# Designing a minibinder for a PilZ domain protein

The target is a PilZ domain-containing protein from an Acidobacteriota bacterium.

Target sequence: MLRGALAHCATVAWMYTHEAMNAPARRPARVPVRLQLESRAVSRVETMWGTVVNLSAAGMLVELGFPLAPGTELDFSFLLPGEDSPVAGSGQIVRRATPSRYGVRFDGLEDDASERLRRFVARREEKA

Starting 63-residue minibinder: MSEIIKDFIESSDFLIRMFREVSDNPSKRASILRNFLSLYEYMKKLDPEVEPYFIEALKEFLK

Predicted structure:
């Protein structure tokens, strides 16, 4: 049985030898940033302004001024430095790191934002 | 101090910082203030004792 309905029998067998449930061999790089975030939780009408604290190709750590439970879906938008087209899309709160800091997984990015984001992260990772 | 009050204080502190950082944008400042008011309305339903902390945070917004 593989993960969930796709529980991936090979993955399960692999996990038996690694009791710590280790993260994948390499996580997407996260680069520190400080970008203004415009967001809106699906259940709310008004915009929630925040700050993007770090970025990867798959997600972000953000600072927000409203308590959000894991599983909360949100729409978001932010500008990468030097770009005039936003990185916009949908995501989900996957963890609460501190009372004001949240891990967000991207579920879908609009237009060519995925490519622009991957390029930005790769360039910043090379300079780290 | 309750976890609700701690959450309110940290969220409010962030909103105050952001409010000060966008001092040249009245539309964003108004939006941040609305977010702060929504935060209070939400959290007072969970713990009415957030009210004194709301009053103190409001003073920081108006400073």
């Amino acid at each position: 049985m593989l993960r969930g309905a796709l529980a991936h029998c090979a993955t399960v067998a692999w996990m038996y030898t690694h009791e710590a449930m280790n993260a994948p061999a390499r996580r997407p790089a996260r680069v520190p940033v400080r970008l203004q975030l415009e967001s809106r939780a699906v259940s709310r009408v008004e915009t929630m302004w925040g700050t993007v604290v770090n970025l990867s190709a798959a997600g972000m750590l953000v600072e927000l001024g409203f308590p959000l439970a894991p599983g909360t879906e949100l729409d978001f938008s932010f500008l990468l430095p030097g770009e005039d087209s936003p990185v916009a899309g949908s995501g989900q709160i996957v963890r609460r790191a501190t009372p004001s800091r949240y891990g967000v997984r991207f579920d879908g990015l609009e237009d060519d934002a995925s490519e622009r984001l991957r390029r930005f992260v790769a360039r910043r990772e090379e300079k780290a | 101090m309750s976890e609700i009050i701690k959450d309110f204080i940290e969220s409010s502190d962030f909103l105050i910082r952001m409010f000060r950082e966008v001092s040249d944008n009245p539309s964003k400042r108004a939006s941040i203030l609305r977010n702060f008011l929504s935060l209070y309305e939400y959290m007072k339903k969970l713990d009415p004792e957030v009210e004194p902390y709301f009053i103190e945070a409001l003073k920081e917004f108006l400073k």

The site spans strands carrying target Trp49, Glu63 and Arg96 and loops carrying Gly65, Phe66 and Pro99. Structures and binding effects here are computed, not measured, and may be mistaken.

Every swap changes the binder, and the contact partners named belong to the target. Each candidate is compared with the baseline, the best design so far.

## 1. Phe14Tyr

Problem: Phe14, in helix 1, rests on Gly50, Glu63, Leu64 and Gly65. What does Phe14Tyr do?

Solution: It is predicted to destabilize the complex. Tyrosine hydrogen-bonds to Thr51 and the Glu63 backbone but leaves Gly50. The bonds may not repay the cost of burying a hydroxyl.

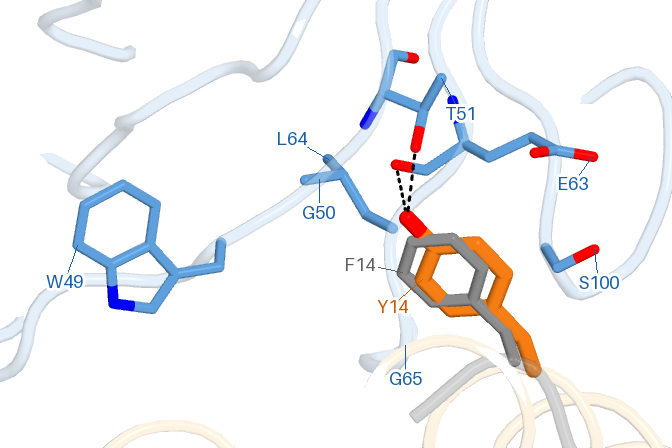
Phe14Tyr near Gly50, Thr51 and Glu63, with the old side chain gray, the new orange and target residues blue. Here and below, any dashes link polar atoms that lie close in one sampled model; only those that persist from model to model count as bonds in the text.

## 2. Lys28Ile

Problem: Lys28, in helix 2, hydrogen-bonds to Gln36 and lies against Trp49. How does Lys28Ile fare?

Solution: A predicted gain makes it the baseline. Isoleucine touches only Trp49, whose ring probably favors a compact, nonpolar neighbor.

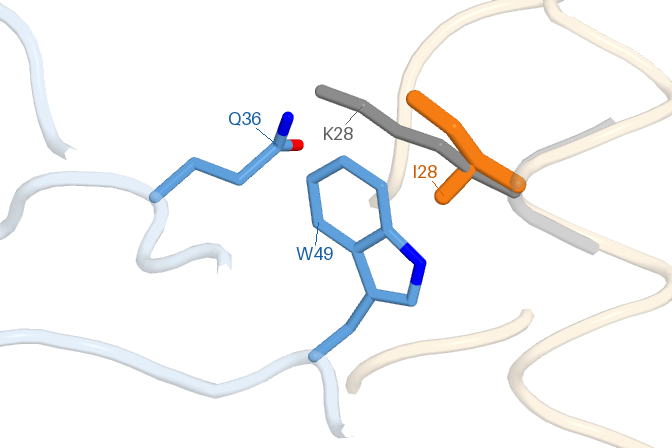
Lys28Ile beside Gln36 and Trp49, with the old binder overlaid on the new pose.

## 3. Ile32Arg

Problem: Ile32 also leans on Trp49. What follows from Ile32Arg?

Solution: The predicted loss is large. No reliable binding pose emerges, perhaps because a long, charged side chain disrupts the nonpolar contact.

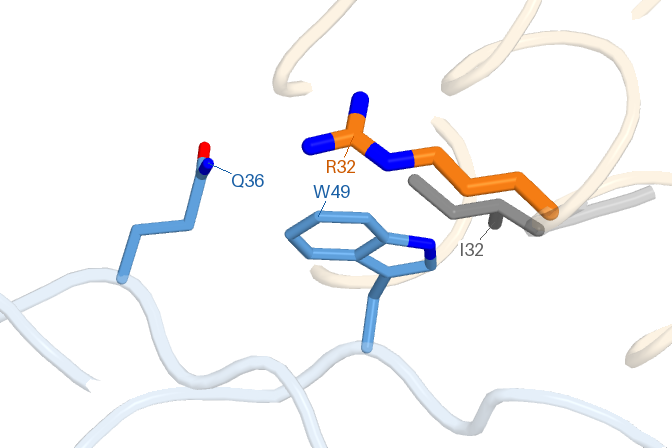
Ile32Arg near Gln36 and Trp49, overlaid on the earlier pose.

## 4. Asp7Leu and Ile28Tyr

Problem: Asp7, in helix 1, forms a salt bridge with Arg96 and touches Pro99; Ile28 meets Trp49. What do Asp7Leu and Ile28Tyr do together?

Solution: They are predicted to destabilize the complex greatly. Leu7 touches Pro67 and Pro99, and Tyr28 touches Gln36 and Trp49. The salt bridge and binder Glu10's hydrogen bonds disappear, a plausible cause, though neither swap is tested alone.

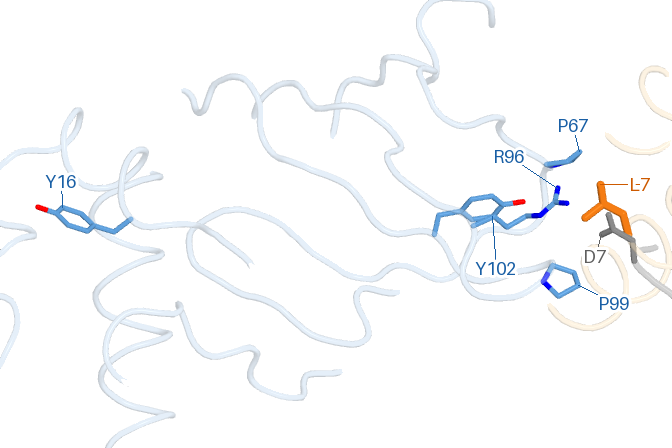
Asp7Leu among Pro67, Arg96 and Pro99.

## 5. Tyr42Trp

Problem: Tyr42, in helix 2, covers Phe66 and Pro67. How does Tyr42Trp compare?

Solution: It brings a large predicted loss. Tryptophan keeps Phe66 but trades Pro67 for His8 and Val12, suggesting the bigger ring fits this loop poorly.

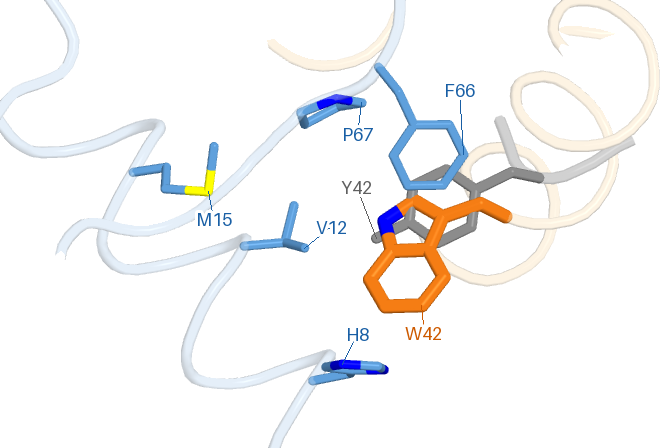
Tyr42Trp near His8, Val12, Phe66 and Pro67.

## 6. Ser11Tyr

Problem: Ser11, in helix 1, touches only Gly65. What comes of Ser11Tyr?

Solution: It is predicted to stabilize the complex greatly and becomes the baseline. Tyrosine nestles among Gly65, Phe66, Pro67, Pro99 and Ser100, hydrogen-bonding to Arg96, Tyr102 and the Pro99 backbone. It apparently fills space between the loops while finding partners for its hydroxyl.

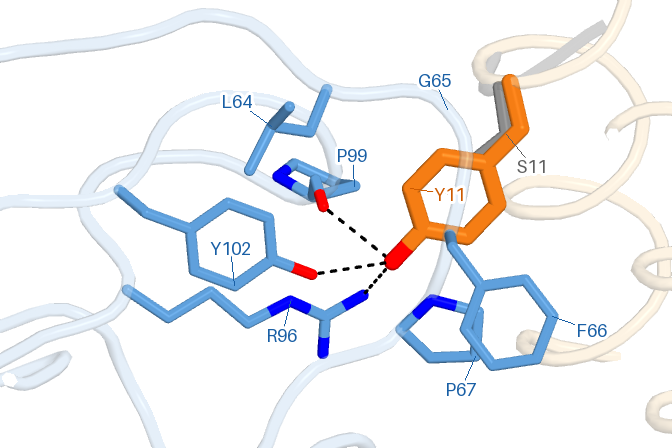
Ser11Tyr among Pro67, Arg96, Pro99 and Tyr102.

## 7. Ser38Ala

Problem: Ser38, in helix 2, hydrogen-bonds to Glu46. What does Ser38Ala change?

Solution: Predicted binding is about the same, so the baseline stays. Alanine only grazes Arg44 and Phe66; the lost bond seems to contribute little.

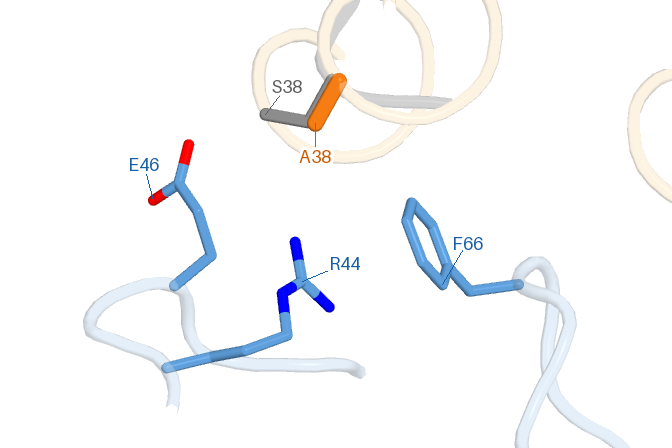
Ser38Ala near Arg44, Glu46 and Phe66.

## 8. Leu15Asn and Leu39Phe

Problem: Leu15 in helix 1 meets Gly65, and Leu39 in helix 2 meets Phe66. How do Leu15Asn and Leu39Phe fare?

Solution: A large loss is predicted. Asn15 hydrogen-bonds to the Gly65 backbone and Phe39 also reaches Pro67, but binder Arg17 nears the like-charged target Arg34. Repulsion or disturbed packing between the helices could be responsible; the swaps' effects cannot be separated.

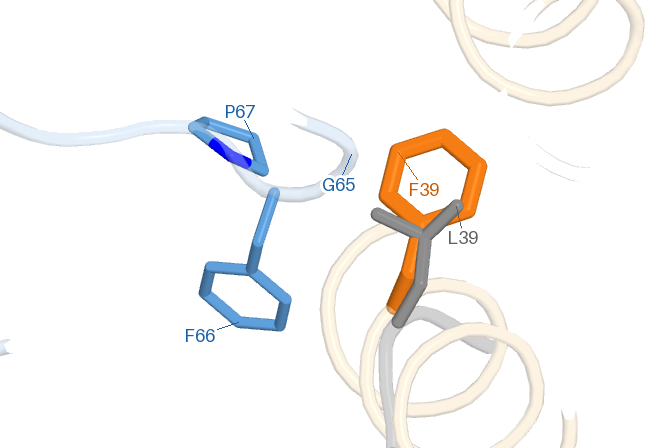
Leu39Phe beside Gly65, Phe66 and Pro67.

## 9. Tyr11Trp

Problem: Tyr11 sits between the loops, bonded to Arg96, Tyr102 and the Pro99 backbone. What does Tyr11Trp do?

Solution: The swap is predicted to destabilize the complex. Tryptophan keeps the packing and the backbone bond but not the bonds to Arg96 and Tyr102, so tyrosine's hydroxyl probably matters.

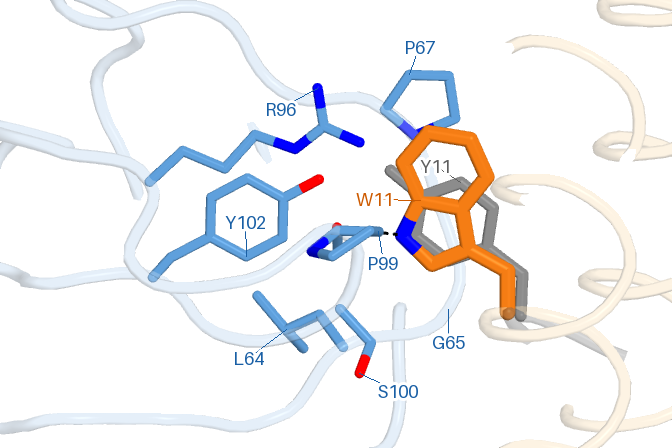
Tyr11Trp among Arg96, Pro99 and Tyr102.

## 10. Arg34Lys

Problem: Binder Arg34, in helix 2, just brushes Glu46. What follows from Arg34Lys?

Solution: The prediction is essentially unchanged, and the baseline holds. Lysine rests against Glu46, and either positive side chain seems adequate for this marginal contact.

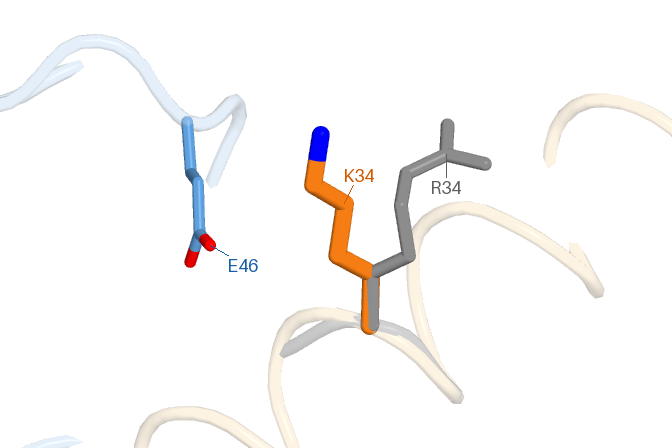
Binder Arg34Lys beside Glu46.

## 11. Phe14Asn and Arg17Asn

Problem: Phe14 covers Gly50 and Glu63 through Gly65, while neighboring Arg17 forms a salt bridge with Glu63. How do Phe14Asn and Arg17Asn compare?

Solution: Together they give a large predicted loss. Asn14 touches Glu63 and hydrogen-bonds to Ser100 and the Leu64 backbone; Asn17 finds no lasting partner. Losing the ring, the charge pair or both may explain it.

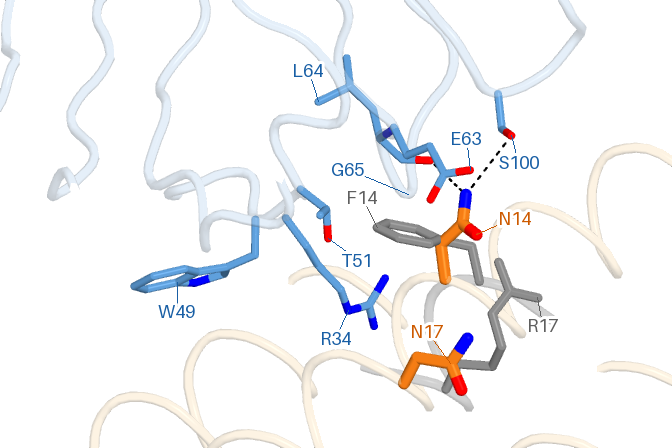
Phe14Asn and Arg17Asn near Glu63, Leu64 and Ser100.

## 12. Met18Leu and Ser31Glu

Problem: Met18 in helix 1 lies on Trp49 and Gly50, and Ser31 in helix 2 hydrogen-bonds to Trp49. What do Met18Leu and Ser31Glu do?

Solution: The pair is predicted to stabilize the complex, and both enter the baseline. Leu18 keeps methionine's contacts, Glu31 both bonds to and presses against Trp49, and binder Asn35 gains a bond to that residue's backbone. A snugger fit around Trp49 may be the reason, though neither swap can be credited alone.

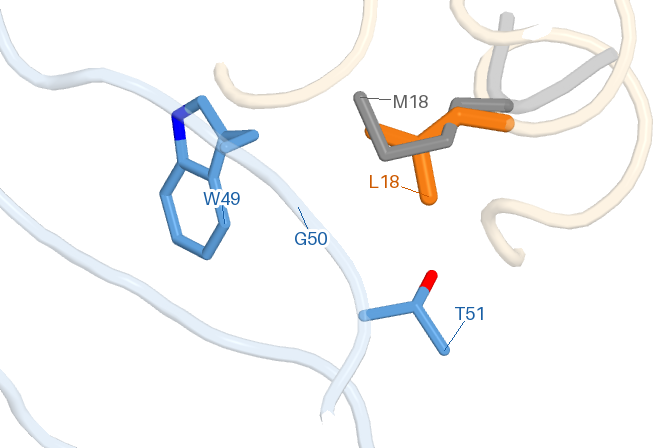
Met18Leu beside Trp49, Gly50 and Thr51.

## 13. Asn35Tyr

Problem: Asn35, in helix 2, hydrogen-bonds to Glu46 and the backbones of Thr47 and Trp49. How does Asn35Tyr fare?

Solution: The result is a predicted loss. Tyrosine contacts Glu46, Met48 and Phe66 without those bonds. A small amide, able to donate and accept hydrogen bonds, likely suits the exposed backbone better.

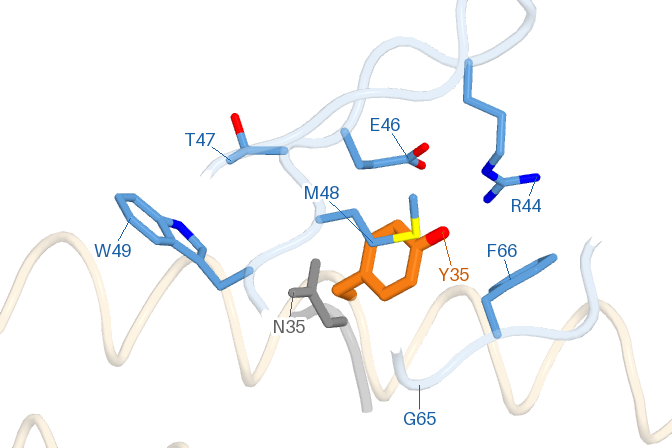
Asn35Tyr among Glu46, Thr47, Met48 and Trp49.

## 14. Glu21Tyr

Problem: Glu21, in helix 1, forms a salt bridge with target Arg34. What does Glu21Tyr change?

Solution: The predicted effect is neutral, leaving the baseline in place. Tyrosine makes no persistent contact, so the bridge appears dispensable, perhaps because water competes for both charges.

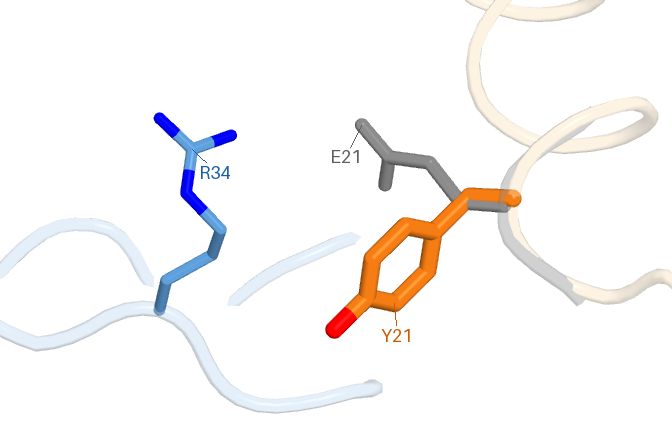
Glu21Tyr near target Arg34.

## 15. Arg17Tyr and Leu39Gln

Problem: Arg17 pairs with Glu63, and Leu39 touches Phe66. What comes of Arg17Tyr with Leu39Gln?

Solution: They are predicted to destabilize the complex severely. The binder has no dependable pose, so new contacts are unknown. Removing either the charge pair or the nonpolar contact could contribute.

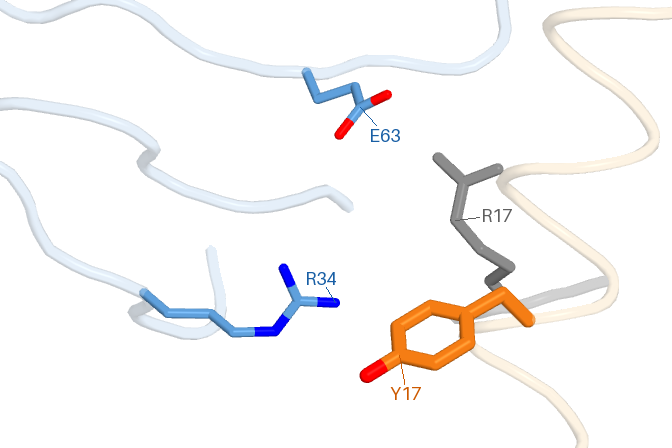
Arg17Tyr near target Arg34 and Glu63, overlaid on the earlier pose.

## 16. Phe14His

Problem: Phe14 now spans Gly50, Thr51, Glu63, Leu64 and Gly65. How does Phe14His compare?

Solution: A loss is predicted. Histidine hydrogen-bonds to the Glu63 backbone but touches only Glu63 and Leu64. Its smaller, polar ring probably covers the patch less well.

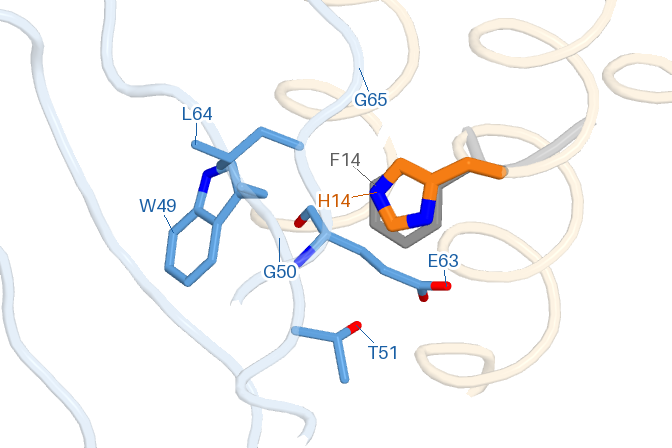
Phe14His near Gly50, Glu63, Leu64 and Gly65.

## 17. Glu10Arg

Problem: Glu10, in helix 1, hydrogen-bonds to Thr98 and Ser100 and touches Pro99. What does Glu10Arg do?

Solution: Predicted stability hardly moves, and the baseline remains. Arginine keeps only the Pro99 contact. Glutamate's bonds thus seem expendable, making them a weaker explanation for candidate 4.

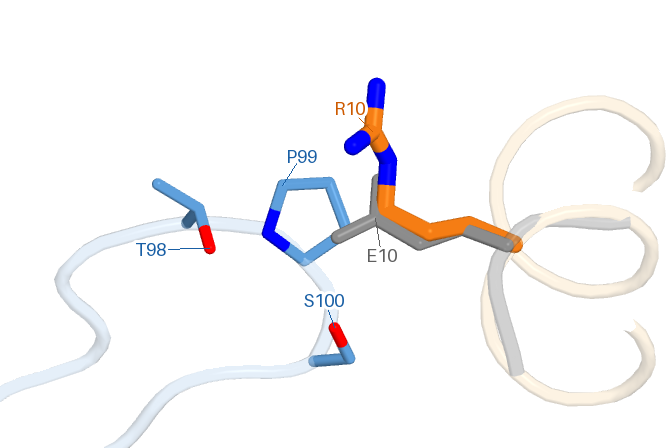
Glu10Arg beside Thr98, Pro99 and Ser100.

## 18. Phe14Trp and Glu21Val

Problem: Phe14 covers the patch around Gly50 and Leu64, and Glu21 pairs with target Arg34. How do Phe14Trp and Glu21Val fare?

Solution: They bring a large predicted loss. Trp14 hydrogen-bonds to Glu63 but leaves Thr51, Val21 has no stable contact, and binder Glu10 loses its bonds. Since candidate 14 tolerates losing the bridge, tryptophan's bulk is the likelier cause, although valine could also weaken the helix.

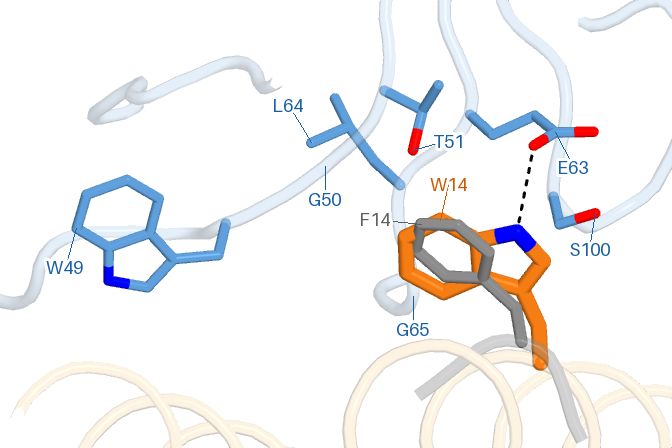
Phe14Trp near Gly50, Thr51, Glu63 and Gly65.

## What this target wants

The best design is candidate 12, carrying Ser11Tyr, Met18Leu, Lys28Ile and Ser31Glu. It has a confidently modelled interface and a large predicted gain over the start.

Final sequence: MSEIIKDFIEYSDFLIRLFREVSDNPSIRAEILRNFLSLYEYMKKLDPEVEPYFIEALKEFLK

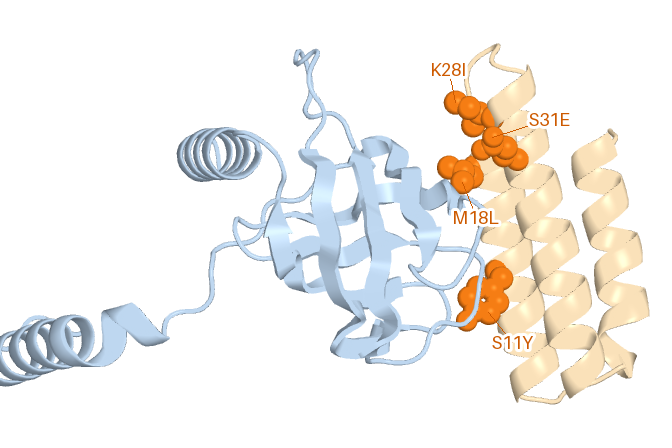
The final complex, with the target pale blue, the binder pale orange and changed side chains as orange spheres.

On binder helix 1, the predictions favor Tyr11, whose ring and hydroxyl both find partners between the target's loops, and nonpolar Phe14 over the Gly50 and Leu64 patch. On helix 2, they favor Ile28 and Ile32 against target Trp49, Asn35 along the nearby backbone, and Tyr42 on target Phe66 and Pro67.

Binder Leu18 and Glu31 are supported as a pair. The salt bridges of Asp7 and Arg17 and the nonpolar Leu15 and Leu39 look worth keeping, although they are changed only in paired swaps. Positions 10, 21, 34 and 38 tolerate the single swaps tried.

The predictions argue against tryptophan at binder position 11 or 42, arginine at 32, tyrosine at 35, and trading Phe14's fit for extra hydrogen bonds.